# Substitutions in a minibinder for a winged helix-turn-helix regulator

The target is a winged helix-turn-helix transcriptional regulator from Chloroflexota.

Target sequence: MDEPDGLRKRGTCCAPDCDERVYQGLDEAAQLFKALAGETRLAIVRQLLEREEMCACEFVACCRVAQPTVSHHLKVLREAGLVRTERRGQWIYYRLARERLVELSRWLP

Starting binder sequence: DERKERLKRAKDKLEKAMAQSFINYLLLKVKLEKLEEERRKGSGSEEERRRIEEEIRRLKAWARIYKRMFRVLDKRMRIVEKLLKQ

Folding the sequences together gives this model.
């Protein structure tokens, strides 16, 4: 790495930089909002809030979505850190990372 | 201790309620965006347009309620979080 840790620019042409706290967590929050920017993924998250944990087949019944589509959405949510998985035998169960939603909600004005 | 366990239970309940309010708010925003697009098209009967306007008004009111709810819940959560760190 070798670029210095000075990504925040100071004293560029005309004005002092903004408060650095504005940028803390912005990239992570943007990625979380992108993962939630879909009606189907919001429905999946809503179901997980009600049921605590669910396997993929249960989402097909509750969200009216075909299994391959459910698997794709669950992958997006998992990669964003919004759901966690646990393997129980041949089944994978999904749980909501509720603390990540609480943190994200604090970005609303 | 028993006080700490009560605080952890309160945190869990607040966390769930905050997440529910937030997700419901986001779902309402999705519905509102669809309805506002329908309104911009201006097609349909006058009764259909009136129903769309009424629904937009109703959903905007609910969105404000959910937004207020998670703000209130967040204030309580911050107190619980502070007490748990002691």
């Amino acid at each position: 790495m070798d670029e210095p840790d000075g990504l925040r620019k100071r004293g560029t042409c005309c004005a002092p930089d903004c408060d650095e706290r504005v940028y803390q967590g912005l990239d992570e929050a943007a990625q979380l909002f992108k993962a939630l920017a879909g009606e189907t993924r919001l429905a999946i998250v809503r179901q997980l809030l009600e049921r605590e944990e669910m396997c993929a087949c249960e989402f097909v019944a509750c969200c009216r979505v075909a299994q391959p589509t459910v698997s794709h959405h669950l992958k997006v949510l998992r990669e964003a850190g919004l759901v966690r998985t646990e393997r129980r035998g041949q089944w994978i169960y999904y749980r909501l990372a509720r603390e990540r939603l609480v943190e994200l909600s604090r970005w609303l004005p | 201790d028993e006080r700490k366990e009560r605080l952890k239970r309160a945190k869990d309940k607040l966390e769930k309620a905050m997440a529910q309010s937030f997700i419901n708010y986001l779902l309402l925003k999705v519905k509102l965006e669809k309805l506002e697009e329908e309104r911009r098209k201006g097609s349909g009967s006058e009764e259909e347009r009136r129903r769309i306007e009424e629904e937009i008004r109703r959903l905007k009111a609910w969105a404000r309620i959910y937004k207020r709810m998670f703000r209130v819940l967040d204030k309580r959560m911050r107190i619980v979080e502070k007490l748990l760190k002691q």

All structures and binding effects described here are predicted by computer; none comes from an experiment.

## The two binder helices

Step 1. What does E81->I, in the binder's second helix, do to binding?

Result: It is expected to hurt. E81 forms a salt bridge with target R106, whereas isoleucine finds no lasting partner, and binder D74 and R78 stop packing against that arginine. The acid may help hold R106 in place. The starting design remains the template, the best design so far, on which each step builds.

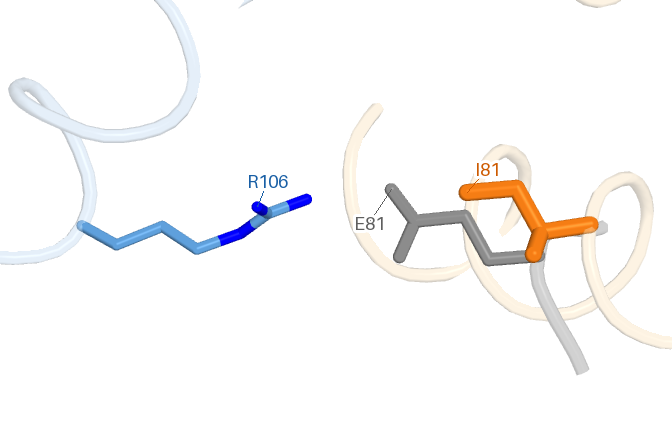
E81->I near target R106, with the old side chain gray, the new one orange and the target residue blue. Only one of the repeated predictions is pictured each time, with dashes for its possible hydrogen bonds; a bond that most other predictions lack is treated as absent in the text.

Step 2. What follows from pairing L26->F, in the first helix, with E81->W?

Result: The pair is expected to hurt badly. In the template, L26 rests against target L42 and E81 pairs with target R106, but the variant cannot be placed reliably on the target. Crowding by the larger rings and loss of the charge are both plausible causes.

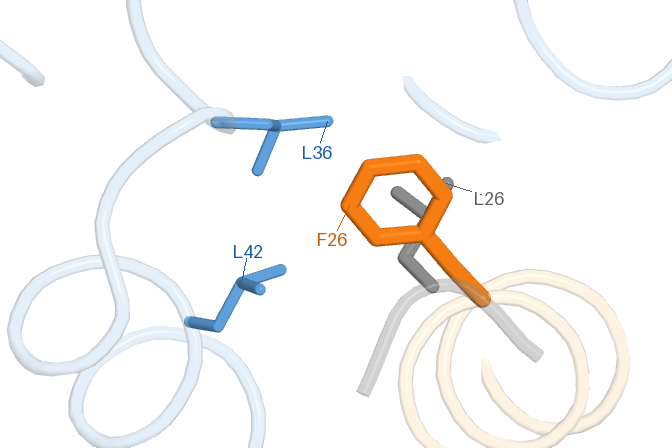
L26->F beside target L36 and L42.

Step 3. How do Q20->Y and F22->L, both in the first helix, fare together?

Result: They are expected to hurt considerably. Tyrosine keeps glutamine's contact with target L49. Leucine still meets target L101, L104, S105 and L108, but no longer reaches F33 as the ring does. A less well filled hydrophobic patch is a likely cause, though the tyrosine could share the blame.

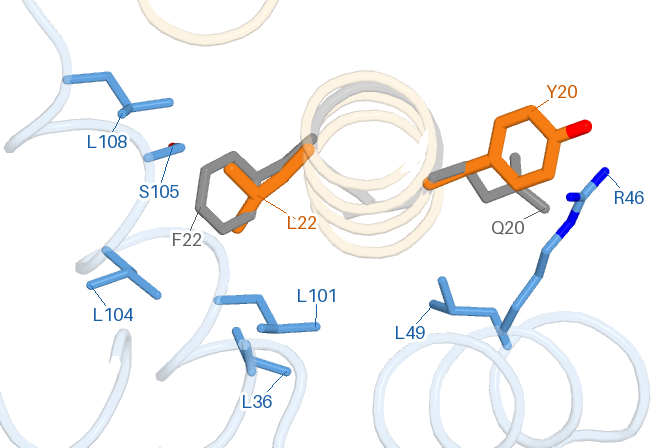
F22->L and Q20->Y among target residues including L49, L101, L104 and L108.

Step 4. What is the effect of V30->E, farther along the first helix?

Result: This substitution is expected to help. Valine only grazes target E39 and L42, while glutamate lies against target G38 and hydrogen-bonds to its backbone. An exposed backbone NH is a natural partner for a carboxylate, which probably explains the gain. E30 joins the template.

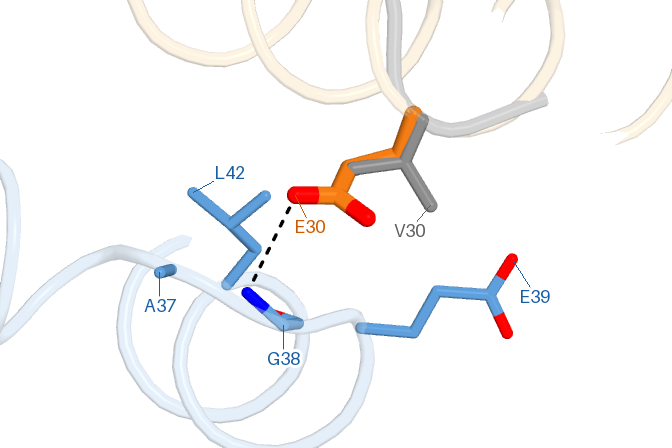
V30->E beside target A37, G38, E39 and L42.

## The target's C-terminal end and its surroundings

Step 5. What happens with M69->R and R71->K in the second helix?

Result: Together they are expected to help. Neither residue at binder position 69 engages the target steadily. R71 hydrogen-bonds to the backbone of target P109; lysine bonds to that of L108 instead and also packs against it. This may be a better fit, but neither substitution is tested alone. Both enter the template.

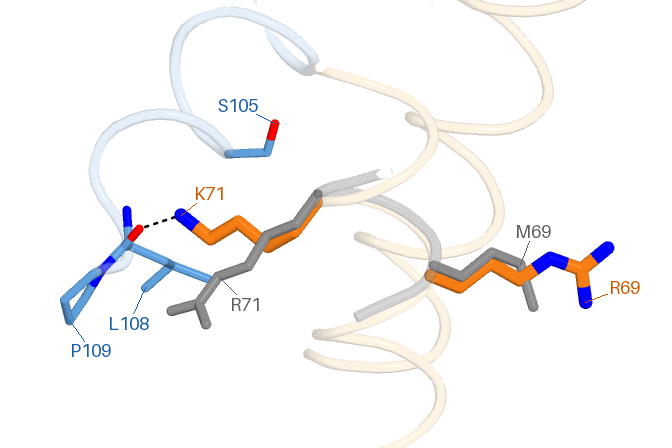
R71->K and M69->R, shown with target S105, L108 and P109.

Step 6. How does the template respond to K67->V, in the same helix?

Result: Valine is expected to hurt. K67 hydrogen-bonds to the backbone of target P109, which the short, nonpolar valine merely brushes. Binder K71 also loses its bond to target L108, suggesting a looser hold on the end of the target chain.

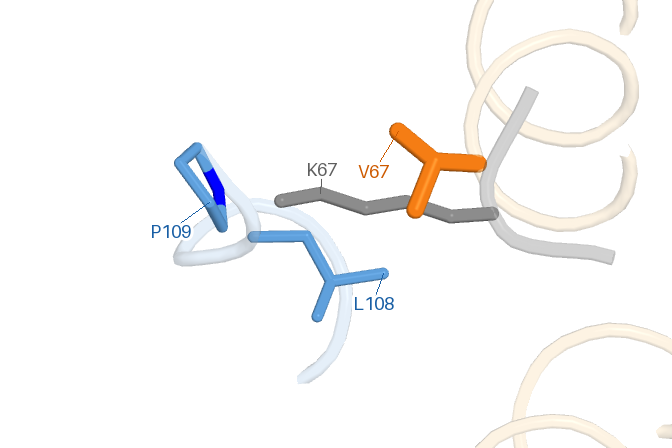
K67->V next to target L108 and P109.

Step 7. What about F70->K, one turn along?

Result: It is expected to hurt. F70 lies against target S105 and L108. Lysine bonds to the L108 backbone and touches target P109, but binder K67 and K71 both lose their backbone bonds. The added lysine may compete with its neighbours while giving up the ring's packing.

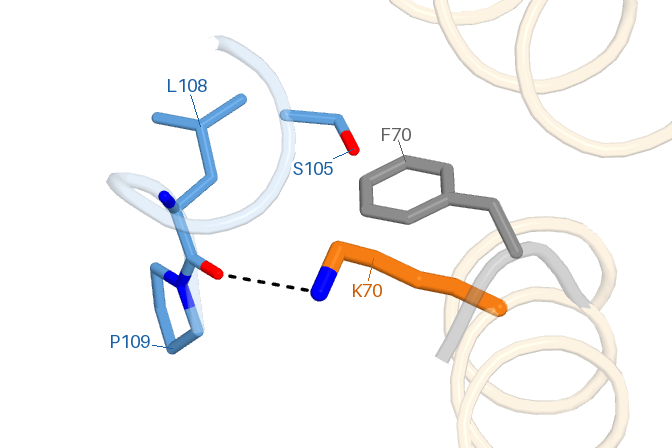
F70->K with target S105, L108 and P109.

Step 8. What comes of combining I23->K in the first helix with F70->I in the second?

Result: The combination is expected to hurt severely, and no trustworthy bound arrangement emerges. In the template, I23 nestles among target L42, V45, R46, L49 and L101. Burying a positive charge in this largely hydrophobic site, beside an arginine, is probably costly, although losing the binder's F70 ring may contribute.

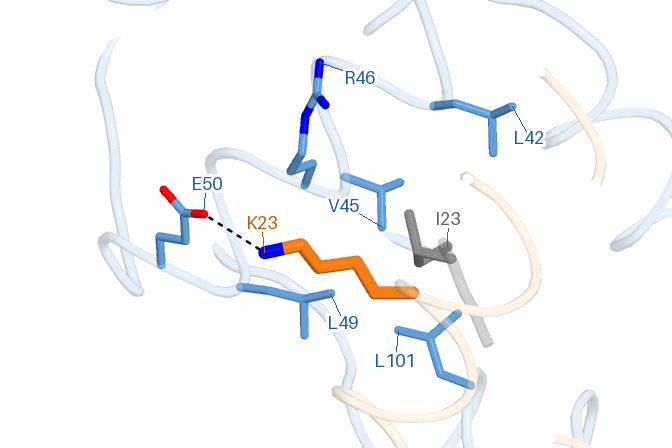
I23->K amid target L42, V45, R46, L49, E50 and L101.

Step 9. Does F70->W, on its own, alter binding?

Result: It is expected to make little difference. Tryptophan hydrogen-bonds to target S105 and packs against S105 and R106, giving up phenylalanine's contact with L108. Binder K71 loses its backbone bond. The gains and losses appear to cancel, so the site seems to accept a larger ring.

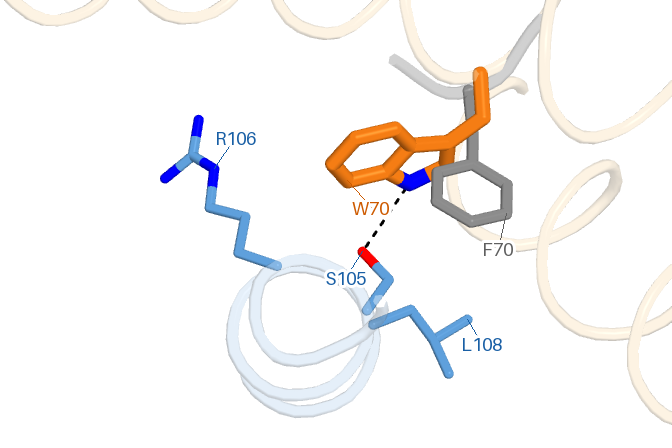
F70->W alongside target S105, R106 and L108.

## The target's stretch from F33 to L49

Step 10. What does the charge reversal E30->R do in the first helix?

Result: The reversal is expected to hurt. Arginine trades the bond to target G38 for one to the backbone of A37, and leans on target L42. Elsewhere, bonds from binder N24 to target R46 and from binder K71 to target L108 disappear. The new contacts apparently fail to repay these losses.

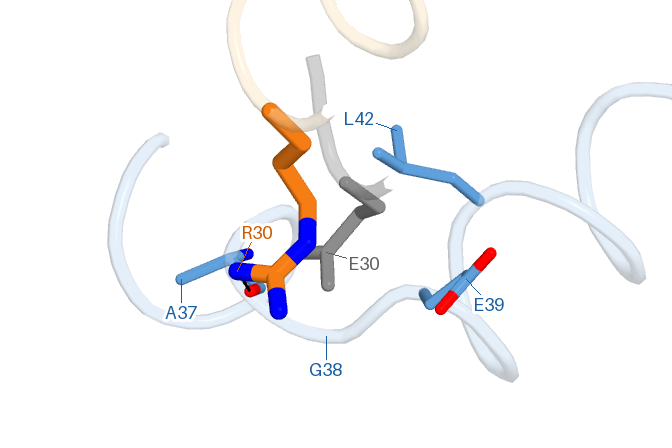
E30->R near target A37, G38, E39 and L42.

Step 11. How does Q20->A, earlier in that helix, compare with the template?

Result: Binding is expected to stay about the same. Glutamine packs against target L49, which alanine hardly reaches. That contact seems dispensable, perhaps because binder A19 and I23 also cover L49. The template keeps Q20.

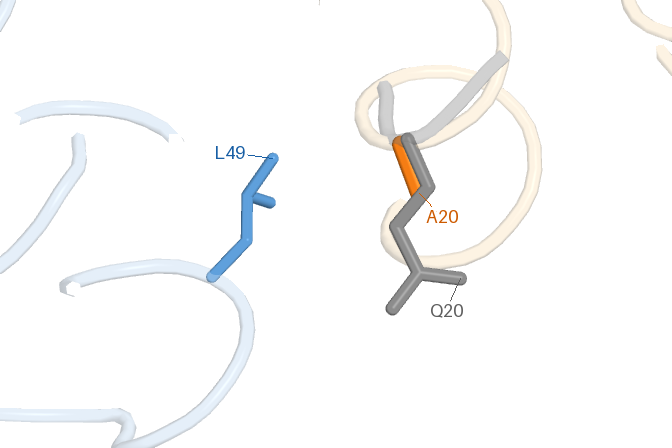
Q20->A next to target L49.

Step 12. What if L26->F is made together with D74->E in the second helix?

Result: This is expected to hurt greatly, leaving no dependable model of the complex. In the template, L26 fits against target L36 and L42, and D74 forms a salt bridge with target R106. L26->F is shared with step 2, which casts suspicion on the ring without isolating its effect.

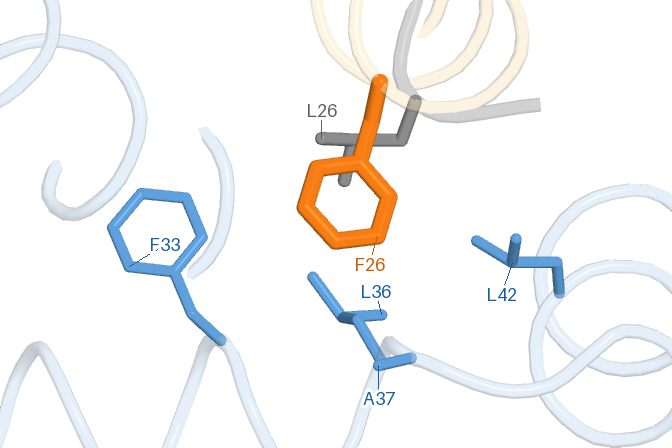
L26->F among target F33, L36, A37 and L42.

Step 13. And L26->M with D74->N, at the same positions?

Result: These are expected to hurt heavily. Methionine keeps target L42 but exchanges L36 for F33. Asparagine offers target R106 a hydrogen bond in place of a salt bridge. Target L108 also loses its packing with binder F70 and its bond with binder K71. Altered hydrophobic fit, the missing charge or both could be responsible.

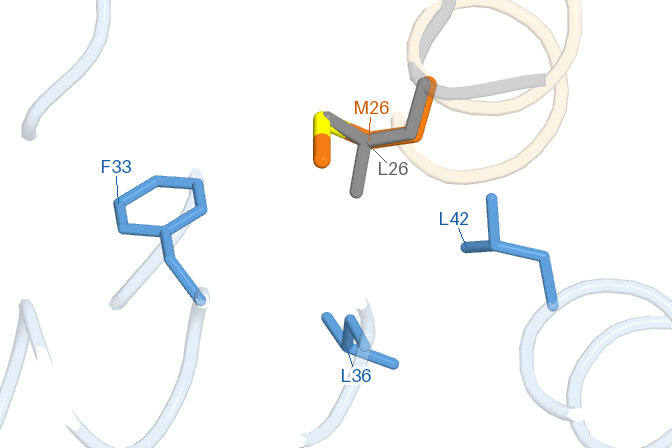
L26->M with target F33, L36 and L42.

Step 14. What is the effect of E30->D and F70->Y, one in each helix?

Result: The pair is expected to hurt. Aspartate loses the bond to target G38 and sits near the negative charge of target E39, suggesting that glutamate's length matters. Tyrosine hydrogen-bonds to target S105 but gives up packing against L108. The cost cannot be divided between them.

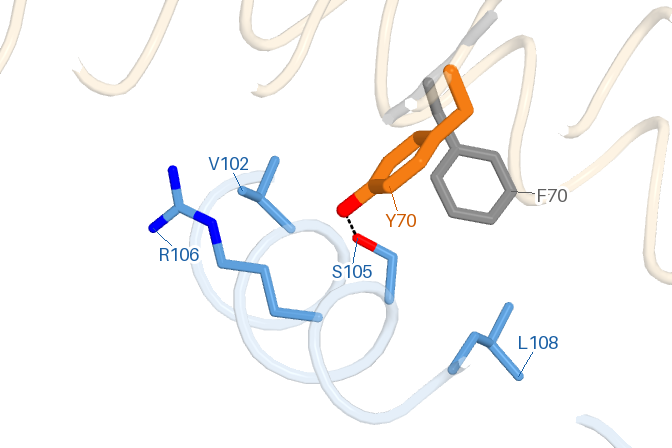
F70->Y beside target V102, S105, R106 and L108.

## The charged rim and the hydrophobic centre

Step 15. How does E15->V, early in the first helix, turn out?

Result: It is expected to hurt. E15 forms a salt bridge with target R98, despite lying near the acidic E99. Valine packs against target R98 and V102, but the bridge is gone, as is the one from binder D12 to R98. Charge pairing seems worth more here than added packing.

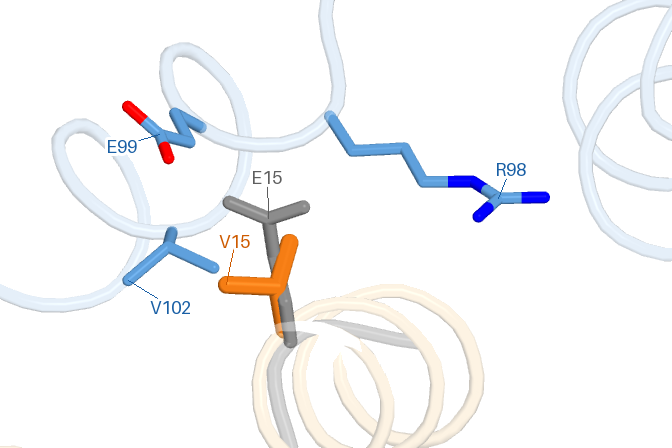
E15->V near target R98, E99 and V102.

Step 16. What do K34->W in the first helix and R78->E in the second do?

Result: They are expected to hurt substantially. K34 pairs with target E39, and R78 lies against target R106 despite their like charges. Neither replacement keeps a stable contact, so the salt bridge one might anticipate from E78 does not appear. Either loss could matter.

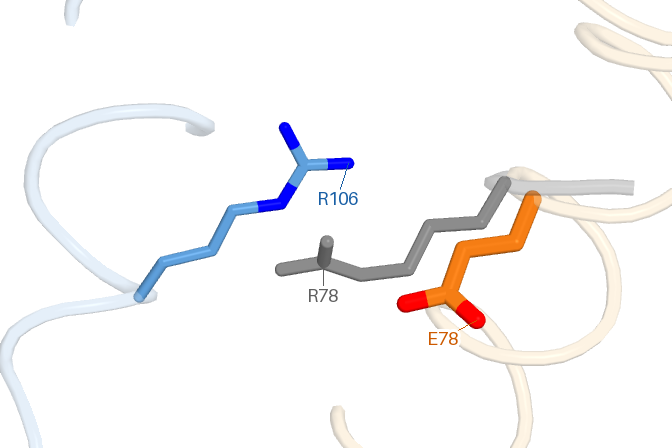
R78->E shown with target R106.

Step 17. What happens with L27->H in the first helix?

Result: The effect is expected to be roughly neutral. Leucine packs against target L42 and R46, while histidine only skims them, and binder E30 loses its bond to target G38. The contacts do not explain why this costs so little. The template retains L27.

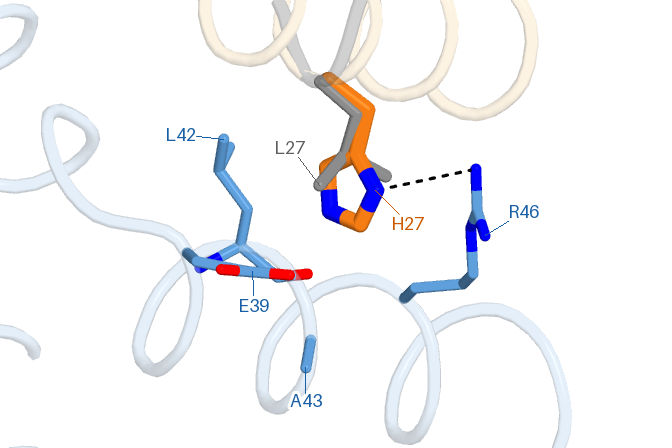
L27->H beside target E39, L42, A43 and R46.

Step 18. How do F22->E and L26->M, a helical turn apart, fare?

Result: They are expected to hurt sharply, and the variant's position on the target is uncertain. In the template, F22 meets target F33, L101, L104, S105 and L108, and L26 meets target L36 and L42. A carboxylate probably suits this oily surface poorly, though methionine, also present in step 13, may add to the damage.

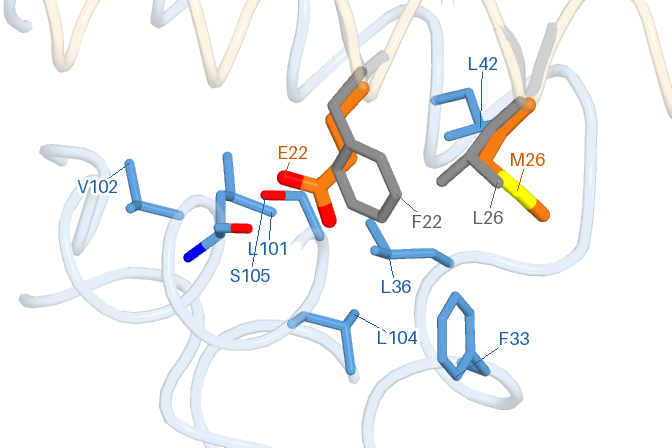
F22->E and L26->M, laid onto the template's pose, with target residues including F33, L36, L42, L101 and L104.

## The interface as a whole

The best design is the template from step 5. It carries V30->E, M69->R and R71->K, has a confidently modelled interface, and is predicted to bind better than the starting design.

Final binder sequence: DERKERLKRAKDKLEKAMAQSFINYLLLKEKLEKLEEERRKGSGSEEERRRIEEEIRRLKAWARIYKRRFKVLDKRMRIVEKLLKQ

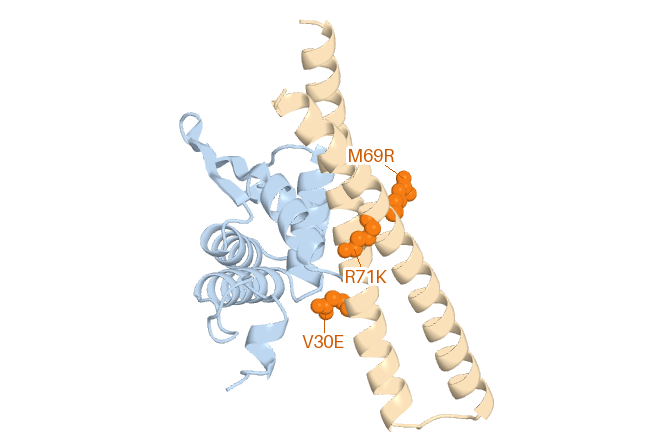
The whole final complex, with the target pale blue, the binder pale orange and the side chains that differ from the start as orange spheres.

The predictions favor a hydrophobic centre on the binder's first helix: phenylalanine at 22, isoleucine at 23 and leucine at 26. Every variant that alters one of these fares much worse, although each carries a second substitution.

Around that centre, they favor binder acids at 12 and 15 for target R98, acids at 74 and 81 for target R106, and lysine at 34 for target E39; single substitutions support E15 and E81 most directly. They also favor long polar side chains that reach exposed backbone: binder E30 for target G38, and binder K67 and K71 for target P109 and L108. Binder position 70 suits phenylalanine or tryptophan, while 20 tolerates alanine and 27 histidine.

The modelled outcomes argue against putting charges in the hydrophobic centre, replacing binder L26, swapping salt-bridging residues for nonpolar ones, or placing arginine at binder position 30 or lysine at 70.